# Designing an antibody against a bacterial ferredoxin

How can one antibody grip a surface that mixes exposed backbone, charges and oily patches? This site on a bacterial ferredoxin presents all three, across cysteine-bearing loops and neighboring helices. Polar groups need partners when binding displaces their water, while nonpolar groups need a close fit.

Target sequence: MATHFVTLITPEGETRLECSEDLSILDTASAHGLALPAVCRGGACSACVAKQVAGEAPDQSEQSYLSDEEVEAGYVLLCVAYARGECSFETHKTAEYLEQLAAKEV

Starting antibody Fv: VH: EVQLQQSGAELVKPGASVKLSCTSSGFTIILYTMQWVKQRPEEGLEWIGRIPTHIGEAKYDPKFQGKATITVDTSSNTAYLQLNSLTSEDTALYYCTRLNDTEEELYDYWGQGTLVTVSA VL: DIQMTQSPASLSASVGETVTITCRASGNISGSLSWFQQKQGKSPQLLVYSANTLADGVPSRFSGSGSGTQYSLKINSLQPEDFGTYYCQHLNSRATTFGGGTKLEIK

In silico complex, binder last:
Amino acid sequence: MATHFVTLITPEGETRLECSEDLSILDTASAHGLALPAVCRGGACSACVAKQVAGEAPDQSEQSYLSDEEVEAGYVLLCVAYARGECSFETHKTAEYLEQLAAKEV
Amino acid sequence: EVQLQQSGAELVKPGASVKLSCTSSGFTIILYTMQWVKQRPEEGLEWIGRIPTHIGEAKYDPKFQGKATITVDTSSNTAYLQLNSLTSEDTALYYCTRLNDTEEELYDYWGQGTLVTVSA
Amino acid sequence: DIQMTQSPASLSASVGETVTITCRASGNISGSLSWFQQKQGKSPQLLVYSANTLADGVPSRFSGSGSGTQYSLKINSLQPEDFGTYYCQHLNSRATTFGGGTKLEIK
């Protein structure tokens, strides 16, 4: 089973995890006792959104909420994101995400 | 406070179309995904489809492809469900609901339901 | 597509008892599961999301558990107001799927 190191930068600090390609980044964090925000867990809402700051883009083909432009800008739904190389994310980005979404509709 | 107010009951003939509305107050729908759910008398809940409102492109259960059309009007804070080619199988209560997406303000937001009755 | 099998279809219990309702998914759903309560003549109301997290205002006698393909809703110390029908719900990028429901009758 291929694994990759994933760094999660949370408000409480930085954590580095070894993530299997078969397990979402959110589920990997939970298995290591790191509670990250989530509601739907199905890629249909912004509760688990993070922003990628380094590394390989994850596979998030099962996300259905972020626009193509937002994915290109580095937004990631961690509940349906699977590591495909070493990568780093800032977590807890729901407020930032929704703020930028509201600003675009003005 | 937060409400989803649905349009009133509909009595329609077979073969007609109907358009149901769901207007939000207390939140702006552009930030959320809206869903529609069907419940026939004495039966369970059936998902019709959903629309992430800022994208504006709906997804449907295969059983409702061609039957249902979900749209939104963000300026009026309203989601719509149109049902085409009505038959007696479409007689049901139709709910709109908002997908919740924050842990800090997670409340259950369902409309009161709209009864559609299809009769000759 | 994921199918949800909910059991039992109906259940009778006395006030003060503990009951458990289950949902089985046809494939791994990774905790993307909610529980709803629907009282007669009312809209469904969310009880649990993310498999095990209580929604705001839900009494602590309700709890959700499970992982992978098997999930449960437990109601401790059943109260008269718990009468109604319970549904599990899964969602993914393509669809939302409800279980068939469990009608809970209080003796």
């Amino acid at each position: 089973m291929a694994t990759h190191f994933v760094t999660l930068i949370t408000p409480e600090g930085e954590t580095r995890l070894e993530c299997s390609e078969d397990l979402s980044i959110l589920d990997t964090a939970s298995a290591h006792g790191l509670a990250l925000p989530a509601v739907c867990r199905g890629g249909a809402c912004s509760a688990c959104v993070a922003k990628q700051v380094a590394g390989e883009a994850p596979d998030q083909s099962e996300q259905s909420y972020l626009s193509d432009e937002e994915v290109e800008a580095g937004y990631v739904l961690l509940c349906v994101a699977y590591a495909r190389g070493e990568c780093s994310f800032e977590t807890h980005k729901t407020a930032e995400y929704l703020e930028q979404l509201a600003a675009k509709e003005v | 406070e937060v409400q989803l107010q649905q349009s009133g009951a509909e009595l329609v003939k077979p073969g007609a179309s109907v358009k149901l509305s769901c207007t939000s107050s207390g939140f702006t729908i552009i930030l959320y995904t809206m869903q529609w759910v069907k419940q026939r008398p004495e039966e369970g809940l059936e998902w019709i489809g959903r629309i992430p409102t800022h994208i504006g492109e709906a997804k449907y259960d295969p059983k409702f492809q061609g039957k249902a059309t979900i749209t939104v009007d963000t300026s009026s804070n309203t989601a719509y469900l149109q049902l085409n080619s009505l038959t007696s199988e479409d007689t049901a209560l139709y709910y709109c609901t908002r997908l919740n997406d924050t842990e800090e303000e997670l409340y259950d937001y369902w409309g009161q339901g709209t009864l559609v009755t299809v009769s000759a | 597509d994921i199918q949800m099998t909910q059991s039992p279809a109906s259940l009778s219990a006395s006030v003060g008892e503990t009951v458990t309702i289950t949902c089985r998914a046809s494939g791994n759903i990774s905790g993307s599961l909610s529980w709803f309560q629907q009282k007669q003549g009312k809209s469904p109301q969310l009880l649990v999301y993310s498999a095990n997290t209580l929604a705001d205002g839900v009494p602590s006698r309700f709890s959700g558990s499970g992982s992978g393909t098997q999930y449960s809703l437990k109601i401790n110390s059943l109260q008269p107001e718990d009468f109604g029908t319970y549904y599990c719900q899964h969602l993914n990028s393509r669809a939302t799927t409800f279980g068939g429901g469990t009608k809970l009758e209080i003796k």

All structures and outcomes here come from computation, and none has been measured. HC and LC mark the binder's heavy and light chains; residues without either label are the target's. Numbering runs sequentially along each chain. Each round mutates the reference, the best design so far, and is compared with it.

## Round 1: HC I30L, HC K59M, LC S93T

Q: What follows from these mutations in CDR-H1, CDR-H2 and CDR-L3?

A: The design ranks worse, so the start remains the reference. HC L30 still rests against E105, and HC M59 only grazes S64, as lysine did. LC T93 keeps its backbone bond to G42 and adds contacts with Q63 and S64. However, HC L31 leaves A102, and LC S50 loses its hydrogen bond to the A38 backbone. No single mutation can be blamed.

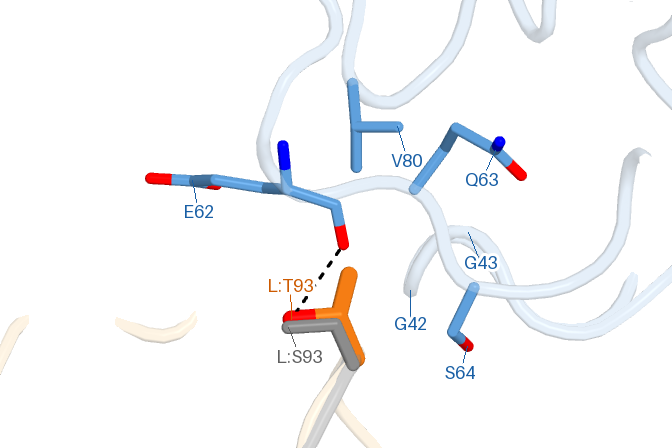
LC S93T near target G42, E62, Q63 and S64, with the old side chain gray, the new one orange and the target blue. Here and below, any dashes link polar atoms that lie close in one sampled model; the text follows the consensus of the predictions, so the two can differ.

## Round 2: HC D101N, HC E104Y, LC N92S

Q: What does removing two CDR-H3 acids and shortening a CDR-L3 side chain do?

A: Predicted affinity is higher, and all three carry forward. HC D101 lay against C45 and hydrogen-bonded to S46; asparagine uses its backbone to bond with S46 and A47. HC T102 also gains T94. HC 104 has no steady contact either way, and LC 92 stays marginal. A neutral residue may settle more easily against this uncharged loop, though the mutations are not tested separately.

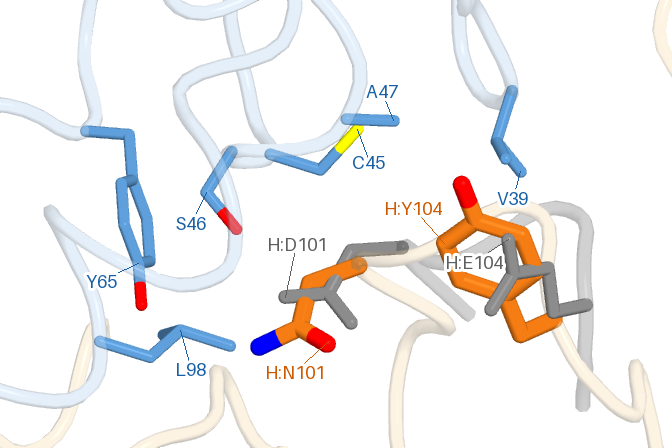
HC D101N and HC E104Y, shown with target C45, S46 and A47.

## Round 3: HC N101Y, LC S32R

Q: How do larger side chains fare in CDR-H3 and CDR-L1?

A: A far weaker binder is expected, and both are dropped. HC Y101 keeps the A47 bond but loses S46. LC S32 bonded to the C40 backbone; arginine instead forms a salt bridge with D27, while bringing positive charge close to R41. HC T102 and HC E103 also lose contacts. Crowding or repulsion may outweigh the new ion pair.

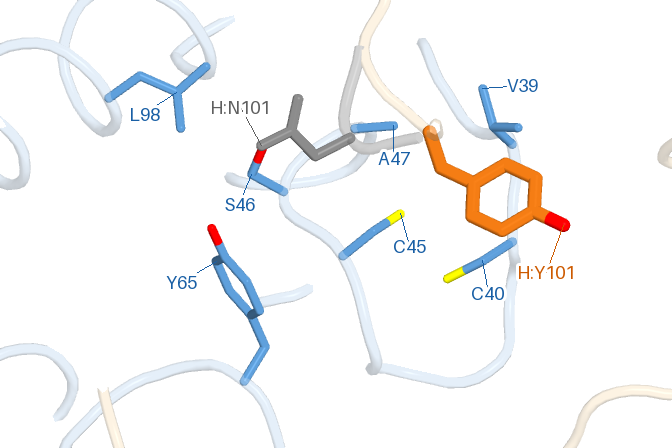
HC N101Y beside target C45, S46, A47 and Y65.

## Round 4: HC I30Y

Q: What happens when an aromatic ring replaces this CDR-H1 isoleucine?

A: It ranks better and becomes the reference. Isoleucine reached only E105, whereas tyrosine lies across L101, K104 and E105. HC T28 gains a hydrogen bond to E105, although HC H54 loses one to Y97. The broad ring probably helps by covering leucine and the nonpolar stems of the charged residues.

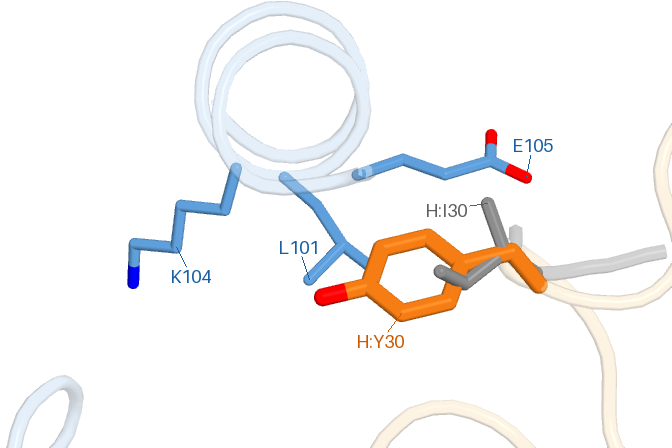
HC I30Y with target L101, K104 and E105.

## Round 5: LC L91I, LC S92A, LC R94Y

Q: How does the design respond to three mutations within CDR-L3?

A: Predicted affinity is about the same, and the reference stands. LC I91 keeps C40 but loses G42, and LC 92 remains peripheral. LC Y94 gives up arginine's salt bridge to E62. New hydrogen bonds from LC S30 to D27 and LC S50 to A38 may compensate, or the bridge may be worth little.

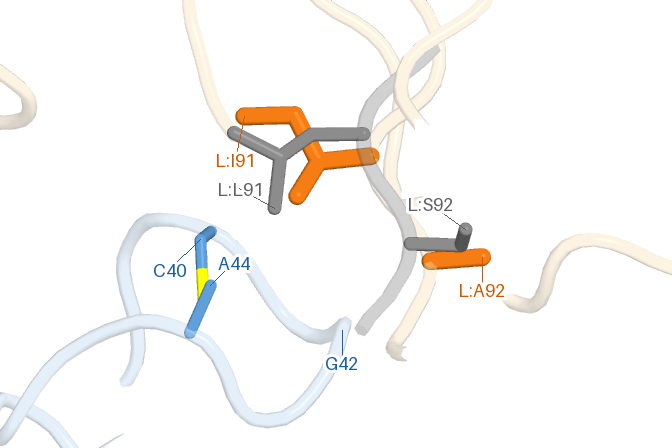
LC L91I and LC S92A near target C40, G42 and A44.

## Round 6: HC Y30S, HC L31T, LC L91D

Q: What comes of putting polar residues at these CDR-H1 and CDR-L3 positions?

A: The variant ranks far worse and is set aside. HC S30 trades the ring's broad coverage for a hydrogen bond to E105. HC T31 retains Y65 and L101 but loses A102. LC D91 scarcely reaches C40 and G42, where leucine fitted closely. Lost nonpolar contact is a plausible shared cause.

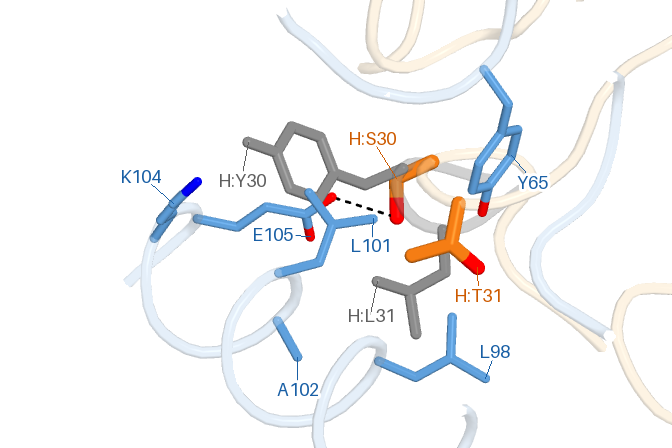
HC Y30S and HC L31T with target Y65, L101, A102 and E105.

## Round 7: HC T28S

Q: Does this CDR-H1 threonine's methyl group matter?

A: The ranking is essentially unchanged, so threonine stays. Serine makes the same hydrogen bond to E105, suggesting that the hydroxyl is enough for this contact.

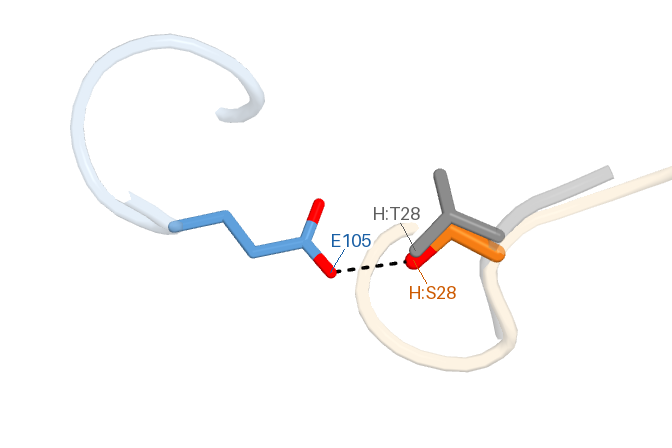
HC T28S beside target E105.

## Round 8: HC M34L, LC G31V

Q: What is the effect of one aliphatic substitution in each chain's first CDR?

A: This design is expected to bind more strongly and becomes the reference. HC 34 has no steady target contact before or after, and LC 31 merely brushes R41 in both. Hydrogen bonds are actually lost, from HC N101 to Y65 and the S46 backbone, and from LC S32 to the C40 backbone. The contacts do not explain the gain.

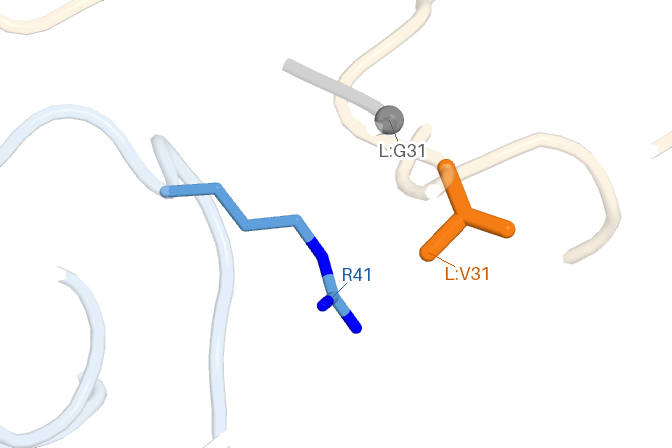
LC G31V near target R41.

## Round 9: HC Y30F, HC L99A, HC N101S

Q: What results from trimming one CDR-H1 and two CDR-H3 side chains?

A: Predicted affinity is far lower, and none is kept. HC F30 retains L101 and E105 but misses K104. HC A99 loses leucine's faint contact with C40 and A44. HC S101 gives up S46, A47 and L98, only skimming C45, and HC E103 loses its A38 bond. A loosened CDR-H3 may explain much of the drop, so the missing tyrosine hydroxyl cannot be judged alone.

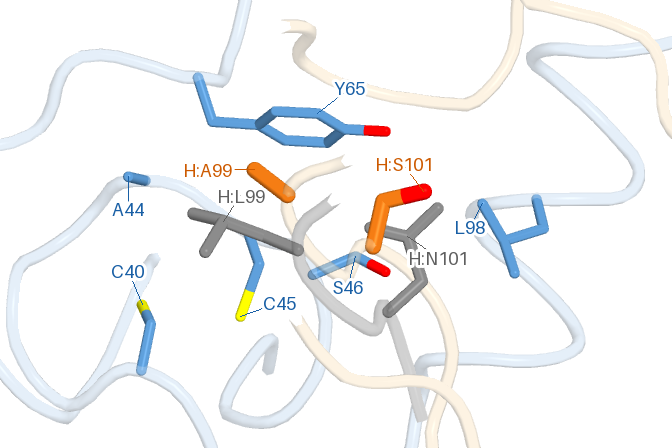
HC L99A and HC N101S with target C40, A44, C45, S46 and L98.

## Round 10: HC N100R, LC Y49F

Q: How do a CDR-H3 arginine and a framework phenylalanine fare together?

A: They rank about level with the reference, which stays. HC R100 presses against V39, which asparagine hardly reached, while LC F49 loses tyrosine's contact with that valine. One contact may simply replace the other. Extra hydrogen bonds between HC N101 and S46 bring no evident net benefit.

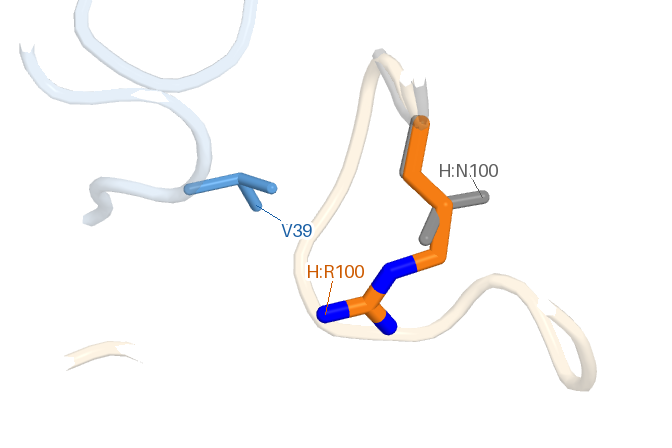
HC N100R beside target V39.

## Round 11: HC Y30N, HC T33S

Q: What do two smaller polar residues do in CDR-H1?

A: Binding is predicted to be far weaker, and the pair is discarded. HC S33 preserves threonine's hydrogen bond to the A44 backbone. HC N30 bonds to E105 but abandons L101 and K104, and HC T28 loses E105. As in round 6, losing the ring is a likely contributor, though it is not isolated.

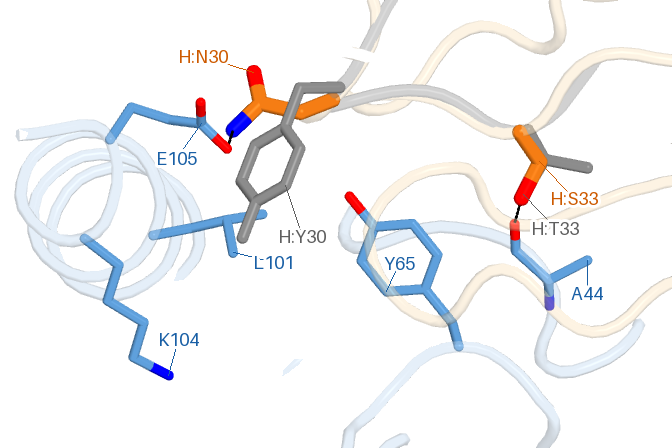
HC Y30N and HC T33S with target A44, L101, K104 and E105.

## Round 12: LC Y49L

Q: Does this framework position need an aromatic ring?

A: Predicted affinity holds roughly steady, and the reference keeps tyrosine. Leucine nestles against V39 as tyrosine does, so an aliphatic side chain apparently serves equally well.

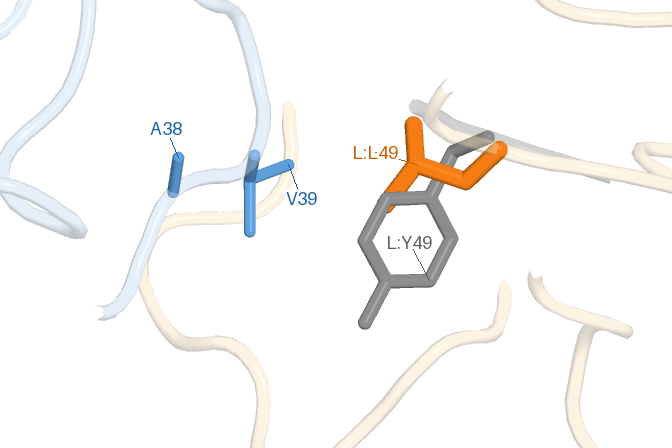
LC Y49L near target A38 and V39.

## Round 13: HC Y32F, LC S30N

Q: What follows from removing a CDR-H1 hydroxyl and adding a CDR-L1 amide?

A: The design ranks much as before, and neither is adopted. HC F32 loses a faint contact with Y65. LC N30 lies against D27 and hydrogen-bonds to it, where serine hardly reached. Such a bond may do little more than replace one with water.

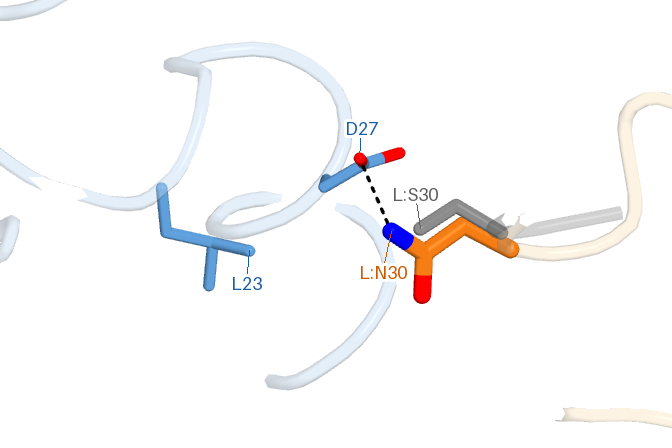
LC S30N with target L23 and D27.

## Round 14: LC Y49K, LC R94F

Q: What if the framework gains a positive charge while CDR-L3 loses one?

A: An about equally strong binder is expected, leaving the reference in place. LC K49 loses V39. LC F94 leans on E62, which arginine only grazes in this reference, and HC N101 gains hydrogen bonds to S46 and Y65. With rounds 5, 10 and 12, this suggests that both LC positions are tolerant.

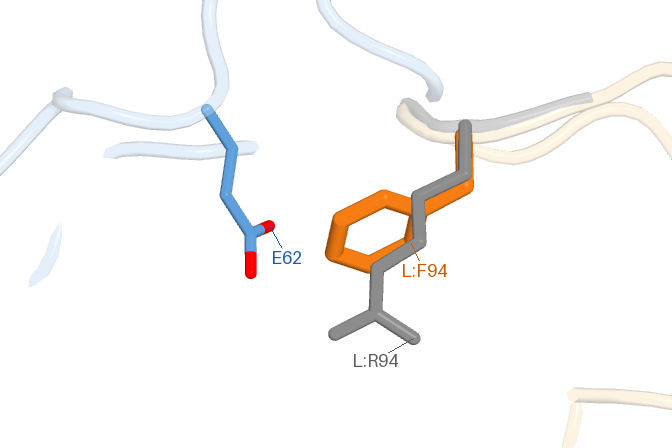
LC R94F beside target E62.

## Round 15: HC N101I, LC S50Y

Q: How do more hydrophobic residues fare in CDR-H3 and CDR-L2?

A: The pair ranks far worse and is not kept. HC I101 preserves asparagine's contacts with S46, A47 and L98. LC Y50 trades serine's hydrogen bond to R41 for wider contact with A38, V39 and R41. Meanwhile HC E103 loses its A38 backbone bond, and HC R50 leaves A44. The ring may crowd out HC E103, but either mutation could be responsible.

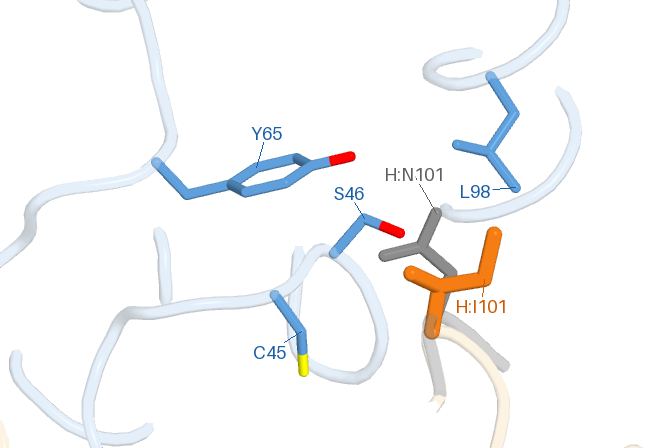
HC N101I with target C45, S46, Y65 and L98.

## The resulting design

The round 8 design is the best overall, ranking far better than the start, with a confidently predicted interface. It carries HC I30Y, HC M34L, HC D101N, HC E104Y, LC G31V and LC N92S.

Its sequence: VH: EVQLQQSGAELVKPGASVKLSCTSSGFTIYLYTLQWVKQRPEEGLEWIGRIPTHIGEAKYDPKFQGKATITVDTSSNTAYLQLNSLTSEDTALYYCTRLNNTEYELYDYWGQGTLVTVSA VL: DIQMTQSPASLSASVGETVTITCRASGNISVSLSWFQQKQGKSPQLLVYSANTLADGVPSRFSGSGSGTQYSLKINSLQPEDFGTYYCQHLSSRATTFGGGTKLEIK

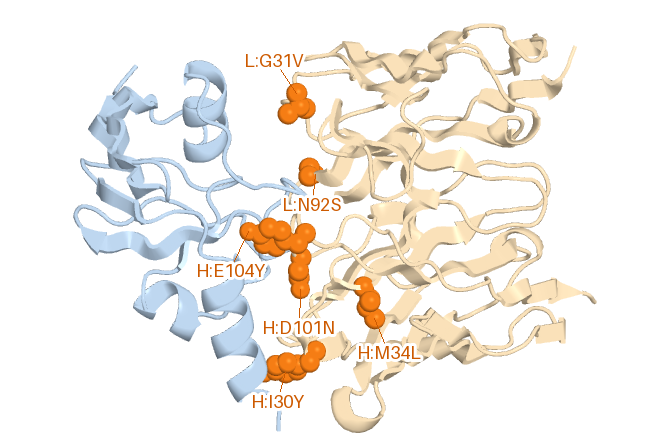
The whole final complex, with the target pale blue, the binder pale orange and side chains that differ from the start as orange spheres.

## What this target wants

The predictions favor broad coverage of L101, K104 and E105 by tyrosine at HC 30, the only gain traced to a single mutation. Nearby, they favor keeping leucine at HC 31 against L101 and A102, and accept threonine or serine at HC 28. HC H54 and HC I55, never varied, hold Y65.

At the cysteine-bearing loop, the favored design places asparagine at HC 101, its backbone bonded to S46 and A47. HC E103 bonds to A38, LC L91 covers C40, and small serines at LC 32 and LC 50 meet R41. HC L34 and LC V31 are favored as a pair for unclear reasons, while LC 49 and LC 94 accept varied chemistry.

The predictions discourage small polar residues at HC 30, acid at LC 91, bulk at LC 32 or LC 50, and tyrosine, serine or isoleucine at HC 101. Each warning comes from combined mutations, so none is certain on its own.